Antibody Fv variants against a winged helix domain protein

The target was a winged helix DNA-binding domain-containing protein from Pseudonocardiaceae, and the sequence used may represent a single domain.

Target sequence: MTDDERRALRHAAEGAVLFHSGLWGVPTGFLWAGPDGGPAGRVPQWVTEALTVLERRGLVVFRVVLGTKDVAVRVTEAGLRALGRKNTA

The site spanned two helical stretches, R7 to E14 and L80 to K86, a strand from W32 to G34, and loops around G15, P35 and A72.

Starting Fv: VH: EVQLVQSGAEVKKPGASVKVSCKASGYDFDDYSMHWVRQAPGQGLEWIGYISPIDGFATYRRKFQGRVTMTADTSTSTVYMELSSLRSEDTAVYYCARIPPIIRGVYGFAYWGQGTLVTVSS VL: DVQVTQSPSSLSASVGDRVTITCRSSQSIDDGNYNNDFSWYLHKPGKAPQLLIYEISNRASGVPDRFSGSGSGTDFTLTISSLQPEDFATYYCQQRQFVTYTFGQGTKVEIK

Folding the sequences together gives this model.
């Protein structure tokens, strides 16, 4: 797990990341969560790239639930274990 | 061991700004967000917001949005919280705080600075 | 915004008494989004707050087993099974929801 992937995983673990499903002409992608749980702008590209890899590896998960609703990006049990282990390679 | 050491007490007039620092040691500064909590005299604890040192991402409670700015200096392992347009009700002890290692899924604040008294008086 | 109401505001008790403090949240911890948590703190004048309980019922490192937490949904309880002289303090509950943290108003526990 790269340093960027570990940092993105930490943001997700803190509840800071939402996933937008691409309705109303807004592109699919990851957003920051604001203080009320609503969207607060797009994440930087490095966060998007990291989260894409993390999702493919099963370290984060998110569900697209009915229509336009932004959903929390959640860290799996495997993701929590990966955060606890410093990268030795 | 994790240590959070804050700057000293401040006395300010209404309308001024204050900048409180929190210097971290004993861990990789970039790996953890820093939270700020305050307690006004006779009042309970109040969460203000947090900052991620690696990219400067910050989130503030709605009542502080527009008056608070958090910044981080990775070269000195120091987080700053600046509160502007001060009022008498901003008189409080301000704490920086950090969660334990995330591996446990624990999000309570296990590490705290010693607190910084900010007094706003006319 | 999440609101957390703590009761009682204060109480007096004798050493050895069983003490119960409650918190009620305006937002269920089980809201289907899973980025929520509930914790308890002890705070003495002139010191930083101390984490007692995290994830509703888990004691933090070094916390005696006379402290226990319970609850679900919107209702949460801290119990001190046998009050000790060093337990004189103000206790706060805290709910985390997403990126935000909300404390209860506090309960001051005084030893008779």
């Amino acid at each position: 797990m790269t340093d960027d992937e570990r940092r993105a995983l930490r943001h997700a673990a803190e509840g800071a990341v939402l996933f937008h499903s691409g309705l109303w002409g807004v592109p699919t992608g990851f957003l920051w969560a604001g203080p009320d749980g609503g969207p607060a702008g797009r994440v930087p590209q490095w966060v998007t790239e990291a989260l894409t890899v993390l999702e493919r590896r099963g370290l984060v998960v998110f569900r697209v639930v009915l229509g336009t609703k932004d959903v929390a990006v959640r860290v799996t049990e495997a993701g929590l274990r990966a955060l606890g282990r410093k990268n030795t390679a | 061991e994790v240590q959070l050491v804050q700057s000293g007490a401040e006395v300010k007039k209404p309308g001024a700004s204050v900048k409180v620092s929190c210097k971290a040691s004993g861990y990789d500064f970039d790996d953890y967000s820093m939270h700020w909590v305050r307690q006004a005299p006779g009042q309970g604890l109040e969460w203000i917001g947090y900052i991620s040192p690696i990219d400067g991402f910050a989130t503030y409670r709605r009542k502080f949005q527009g008056r608070v700015t958090m910044t981080a200096d990775t070269s000195t392992s120091t987080v700053y919280m600046e509160l502007s347009s001060l009022r008498s009700e901003d008189t409080a002890v301000y704490y920086c705080a950090r969660i334990p290692p995330i591996i446990r899924g624990v999000y309570g604040f296990a590490y705290w600075g010693q607190g910084t008294l900010v007094t706003v008086s006319s | 915004d999440v609101q957390v109401t703590q009761s009682p505001s204060s109480l007096s008790a004798s050493v050895g008494d069983r003490v119960t403090i409650t918190c009620r949240s305006s937002q269920s911890i089980d809201d289907g989004n899973y980025n929520n948590d509930f914790s308890w703190y002890l705070h003495k004048p002139g010191k930083a707050p101390q984490l007692l309980i995290y994830e509703i019922s888990n004691r933090a490192s070094g916390v005696p087993d006379r402290f226990s937490g319970s609850g679900s949904g919107t209702d949460f309880t801290l119990t001190i099974s046998s009050l000790q002289p060093e337990d004189f303090a103000t206790y706060y509950c805290q709910q985390r929801q997403f990126v935000t943290y909300t404390f209860g108003q506090g309960t001051k526990v005084e030893i008779k």

Antibody residues are labelled heavy or light and numbered sequentially along each chain, not by an antibody numbering scheme. All complexes were computer models, and every binding outcome was predicted from them, not measured.

The first design carried heavy I103L in CDR-H3, where isoleucine rested against target G84. Predicted affinity was about the same as for the start. Leucine only grazed target L80 and G84, suggesting that the exact hydrophobic shape mattered little. The start remained the best design so far.

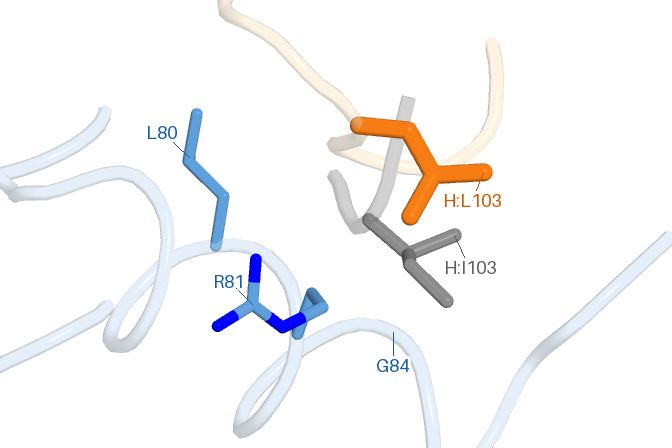
Heavy I103L near target L80, R81 and G84, with the old side chain gray, the new one orange and target residues blue. Throughout, dashed lines are the polar contacts of just the one model drawn; some don't hold up in repeat predictions, and the text doesn't count them.

Heavy D31G removed a CDR-H1 aspartate that formed salt bridges with target R10 and K86, lay against R10 and hydrogen-bonded to it through the backbone. The design was predicted to bind worse and was set aside. No reliable pose emerged, but losing a negative charge beside two basic residues was a plausible cause.

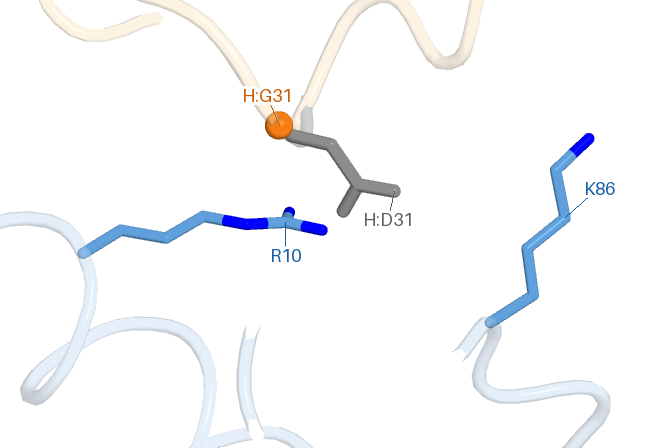
Heavy D31G with target R10 and K86.

Light I56V shortened a CDR-L2 residue that had no lasting contact with the target. It came out level with the start and was not kept. Valine made no lasting contact either, so the missing carbon probably had no bearing on the interface.

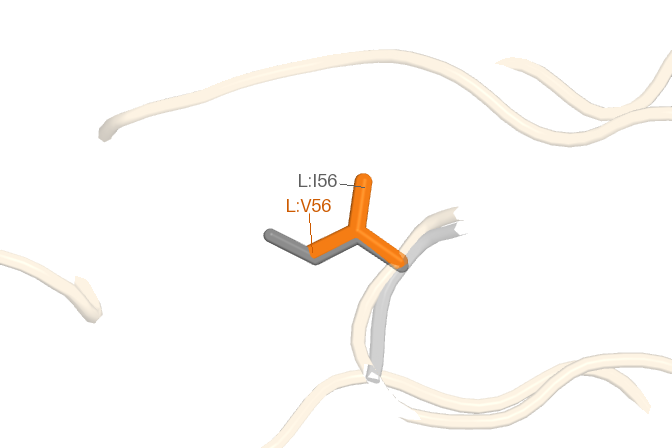
Light I56V, with the old binder overlaid on the new pose and no target residue near enough to draw.

Light R96E reversed the charge of a CDR-L3 arginine that hydrogen-bonded to the backbone of target A13 and E14. Predicted affinity was far lower, and the substitution was dropped. The complex could not be modelled with confidence. Arginine can donate hydrogen bonds to the carbonyls exposed at a helix end, whereas glutamate cannot and would probably be repelled.

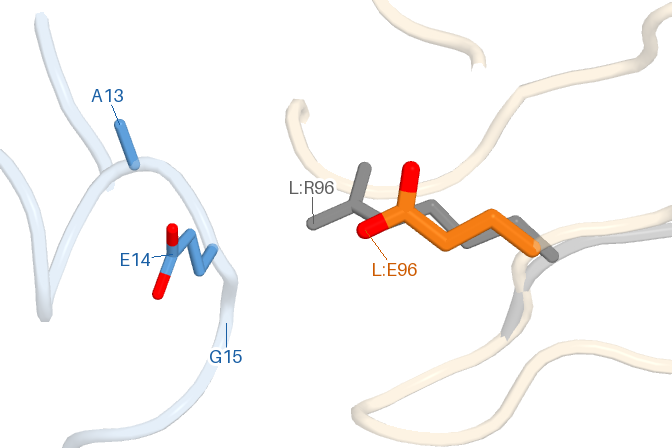
Light R96E with target A13, E14 and G15.

Heavy D31I put a branched hydrophobic residue in place of the aspartate that paired with target R10 and K86. It was predicted to impair binding severely and was discarded. The pose was uncertain. Isoleucine lacked the charge, as glycine had, and its bulk near the backbone may have added to the cost.

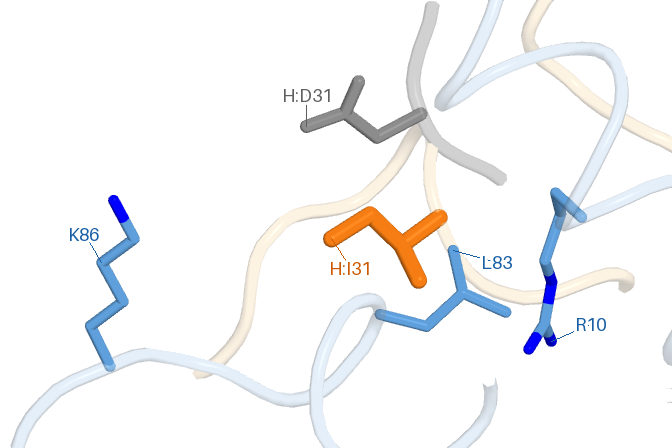
Heavy D31I with target R10, L83 and K86.

Heavy I103T exchanged the isoleucine lying on target G84 for a smaller, polar residue. The design was predicted to bind about as well as the start, which was retained. Threonine held no persistent contact, implying that the isoleucine's packing had contributed little.

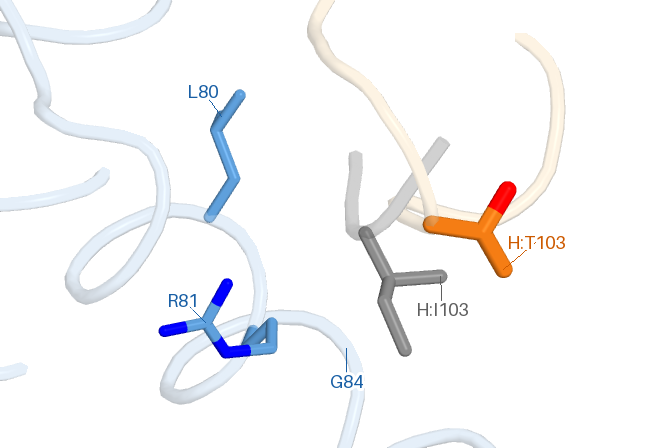
Heavy I103T with target L80, R81 and G84.

Heavy D31Y introduced an aromatic ring where aspartate had bridged target R10 and K86. It came out behind the start in the prediction and was not kept. Its contacts could not be read reliably. Small, branched and aromatic replacements had all fallen behind, pointing to the missing carboxylate as their shared problem.

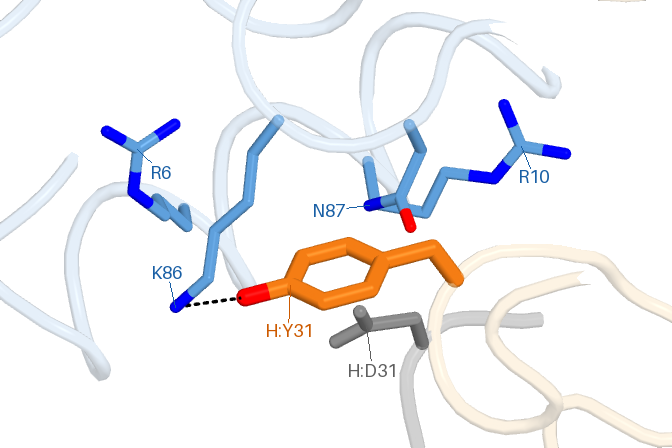
Heavy D31Y with target R6, R10, K86 and N87.

Heavy Y32N replaced the neighbouring CDR-H1 tyrosine, which only brushed target R10. The substitution was expected to reduce affinity sharply and was dropped. There was no dependable pose, and so slight an original contact did not explain the loss. The ring may have supported the shape of the heavy-chain loops.

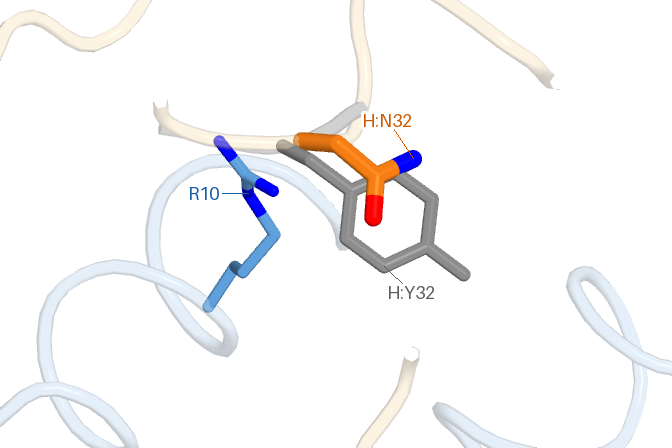
Heavy Y32N with target R10.

Light T100V swapped a hydroxyl for a methyl on a CDR-L3 threonine in marginal contact with target P35. Predicted affinity was essentially unchanged. Valine sat more fully against P35, but the added nonpolar contact apparently brought no net benefit. The start was still the best design so far.

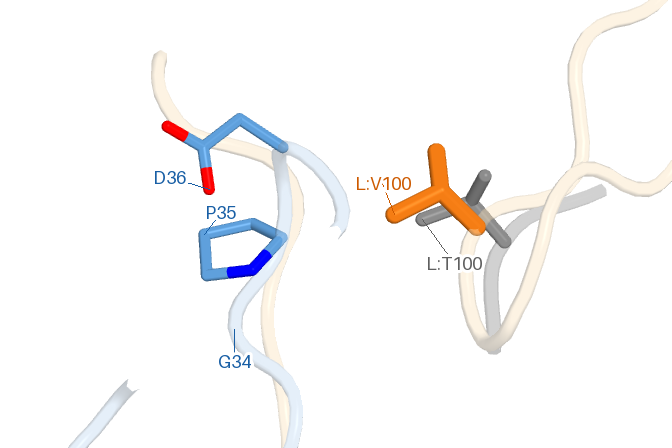
Light T100V with target G34, P35 and D36.

Heavy I103E placed an acid where isoleucine had met target G84. The design was predicted to bind better and became the best design so far. Glutamate also lay against G84. Since leucine and threonine had made no difference, charge was the likely reason, perhaps through attraction to nearby target R81 and R85, although the glutamate formed no salt bridge in the model.

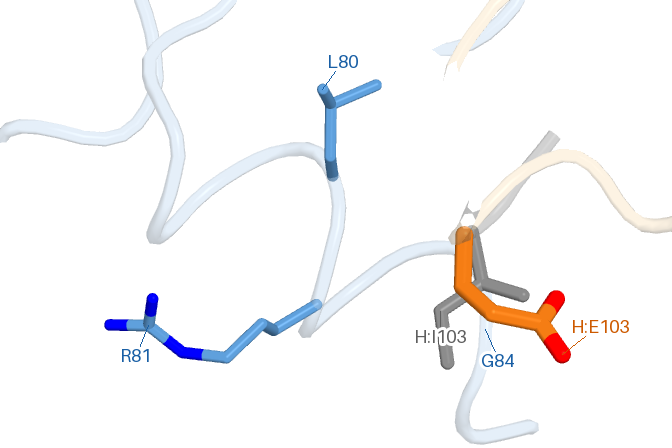
Heavy I103E with target L80, R81 and G84.

On that background, heavy D55G removed a CDR-H2 aspartate that hydrogen-bonded to target H11. Predicted affinity was lower, and the aspartate stayed. Glycine made no stable contact. Heavy Y32 settled against target R10, but salt bridges were lost from heavy D28 to target K86 and from heavy D31 to target R10 and K86. The cost probably reflected both the local loss and the disturbance of CDR-H1.

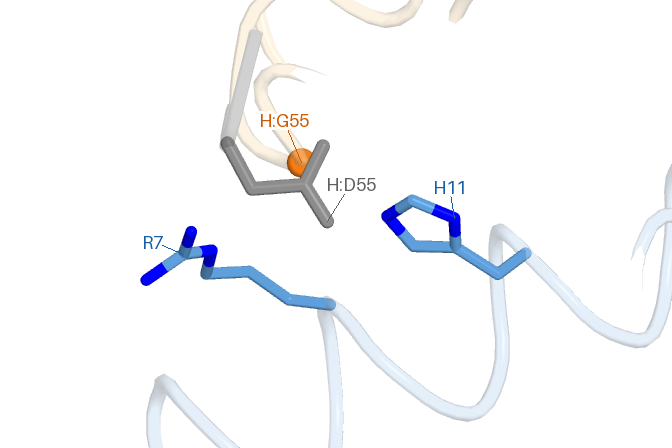
Heavy D55G with target R7 and H11, the old binder overlaid on the new pose.

Heavy D55T replaced the same partner of target H11 with threonine. It came out even with the best design so far and was not carried forward. Threonine leaned on target W32 and W46. The same CDR-H1 salt bridges disappeared, but heavy D28 now paired with target R7, and heavy D31 with target R6 and R7. The new packing and pairings seemed to provide compensation that glycine had not.

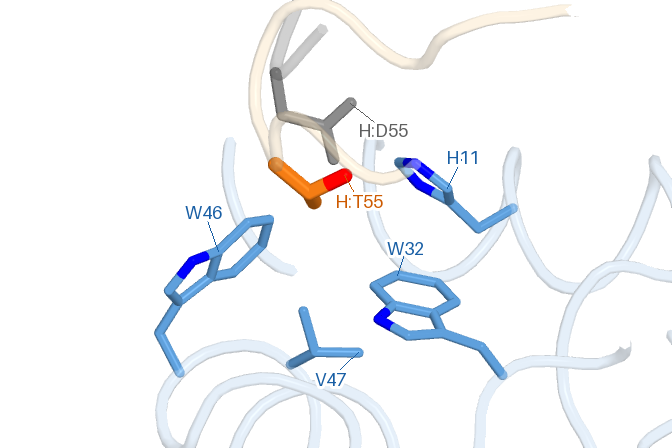
Heavy D55T with target H11, W32, W46 and V47.

Light T100S trimmed a methyl from the threonine, which rested on target P35 in the best design so far. The substitution was expected to enhance affinity and was kept alongside heavy I103E. Serine hydrogen-bonded to the backbone of P35. Valine, with no hydroxyl, had changed little on the starting background, so the gain plausibly came from a hydroxyl that was freer to turn toward the carbonyl.

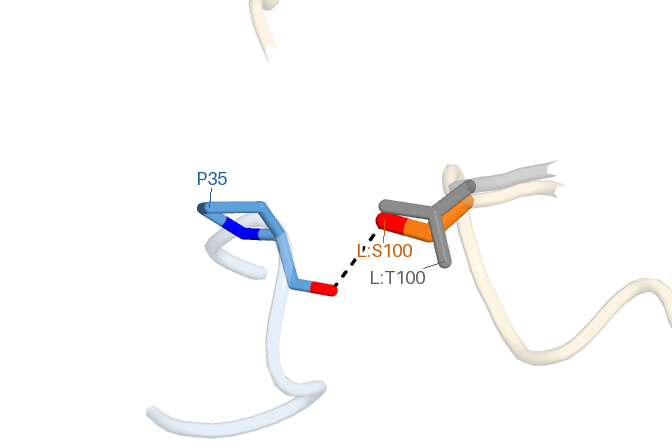
Light T100S with target P35.

Light F98G removed a CDR-L3 phenylalanine that lay against target L18 and G37. It was predicted to improve binding and joined the two retained substitutions. Glycine only skimmed target E14 and G15, while light Y34 gained contact with target G37 and heavy D28 lost its salt bridge to target K86. Removing the ring may have let CDR-L1 approach or allowed CDR-L3 to relax; glycine's own contacts did not account for the gain.

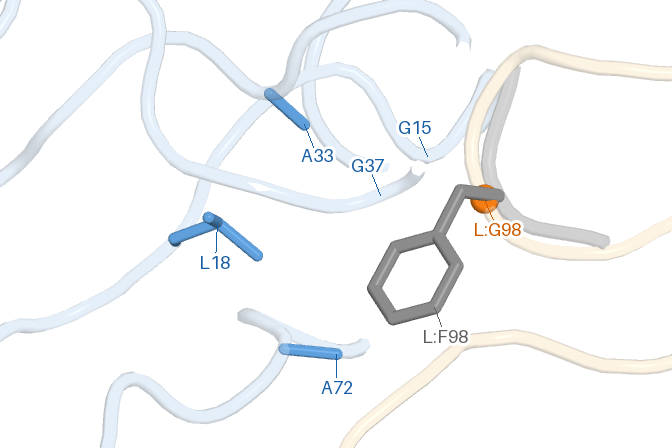
Light F98G with target G15, L18, A33, G37 and A72.

Light Y101R changed a CDR-L3 tyrosine that had no sustained target contact. The design was predicted to bind worse than the best design so far and was set aside. Arginine did not engage the target either. Elsewhere, heavy I102 gained contact with target A13, light S100 with target P35, and light N35 hydrogen-bonded to the backbone of target V73. These additions left the decline unexplained, though a charge near the junction of the heavy and light domains may have been unfavourable.

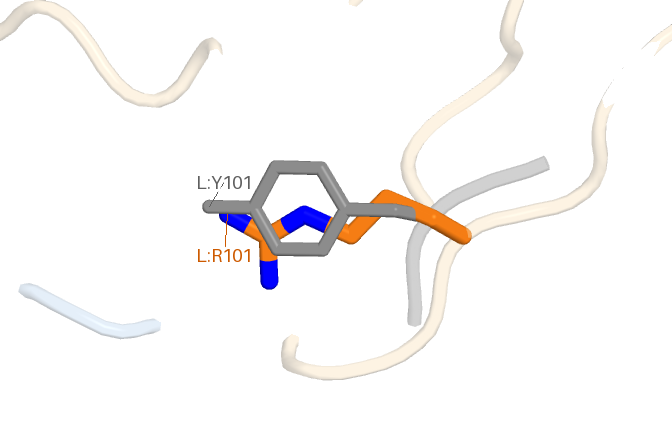
Light Y101R, with no target residue near enough to draw.

The best design overall combined heavy I103E with light F98G/T100S. Its predicted affinity was far higher than that of the start, and its interface was modelled with confidence.

Final Fv: VH: EVQLVQSGAEVKKPGASVKVSCKASGYDFDDYSMHWVRQAPGQGLEWIGYISPIDGFATYRRKFQGRVTMTADTSTSTVYMELSSLRSEDTAVYYCARIPPIERGVYGFAYWGQGTLVTVSS VL: DVQVTQSPSSLSASVGDRVTITCRSSQSIDDGNYNNDFSWYLHKPGKAPQLLIYEISNRASGVPDRFSGSGSGTDFTLTISSLQPEDFATYYCQQRQGVSYTFGQGTKVEIK

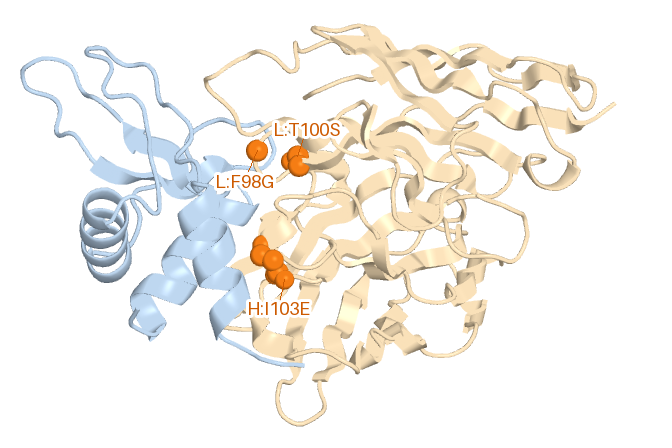
The whole final complex, with the target pale blue, the binder pale orange and side chains that differ from the start as orange spheres.

Taken together, the predictions favored a binder that hydrogen-bonded to the target's exposed backbone: arginine at light 96 for A13 and E14, tyrosine at heavy 107 for A13, and serine at light 100 for P35. Toward the basic helices they favored acids, aspartate at heavy 31 and glutamate at heavy 103. That attraction may have been diffuse, since heavy D31 kept only its backbone hydrogen bond in the final model. Heavy 55 needed a side chain that reached the target, either aspartate or threonine, whereas light 98 did better as glycine than as phenylalanine.

The final model also placed heavy F57 against target H11, A16 and W32, paired heavy R62 with target D36, and set light G32 to Y34 along the target loop from K69 to R74. Like heavy Y107, these positions were never varied. The predictions argued against an acid at light 96, uncharged replacements at heavy 31, glycine at heavy 55, and trading the tyrosines at heavy 32 and light 101 for asparagine and arginine, respectively, however little those rings touched the target.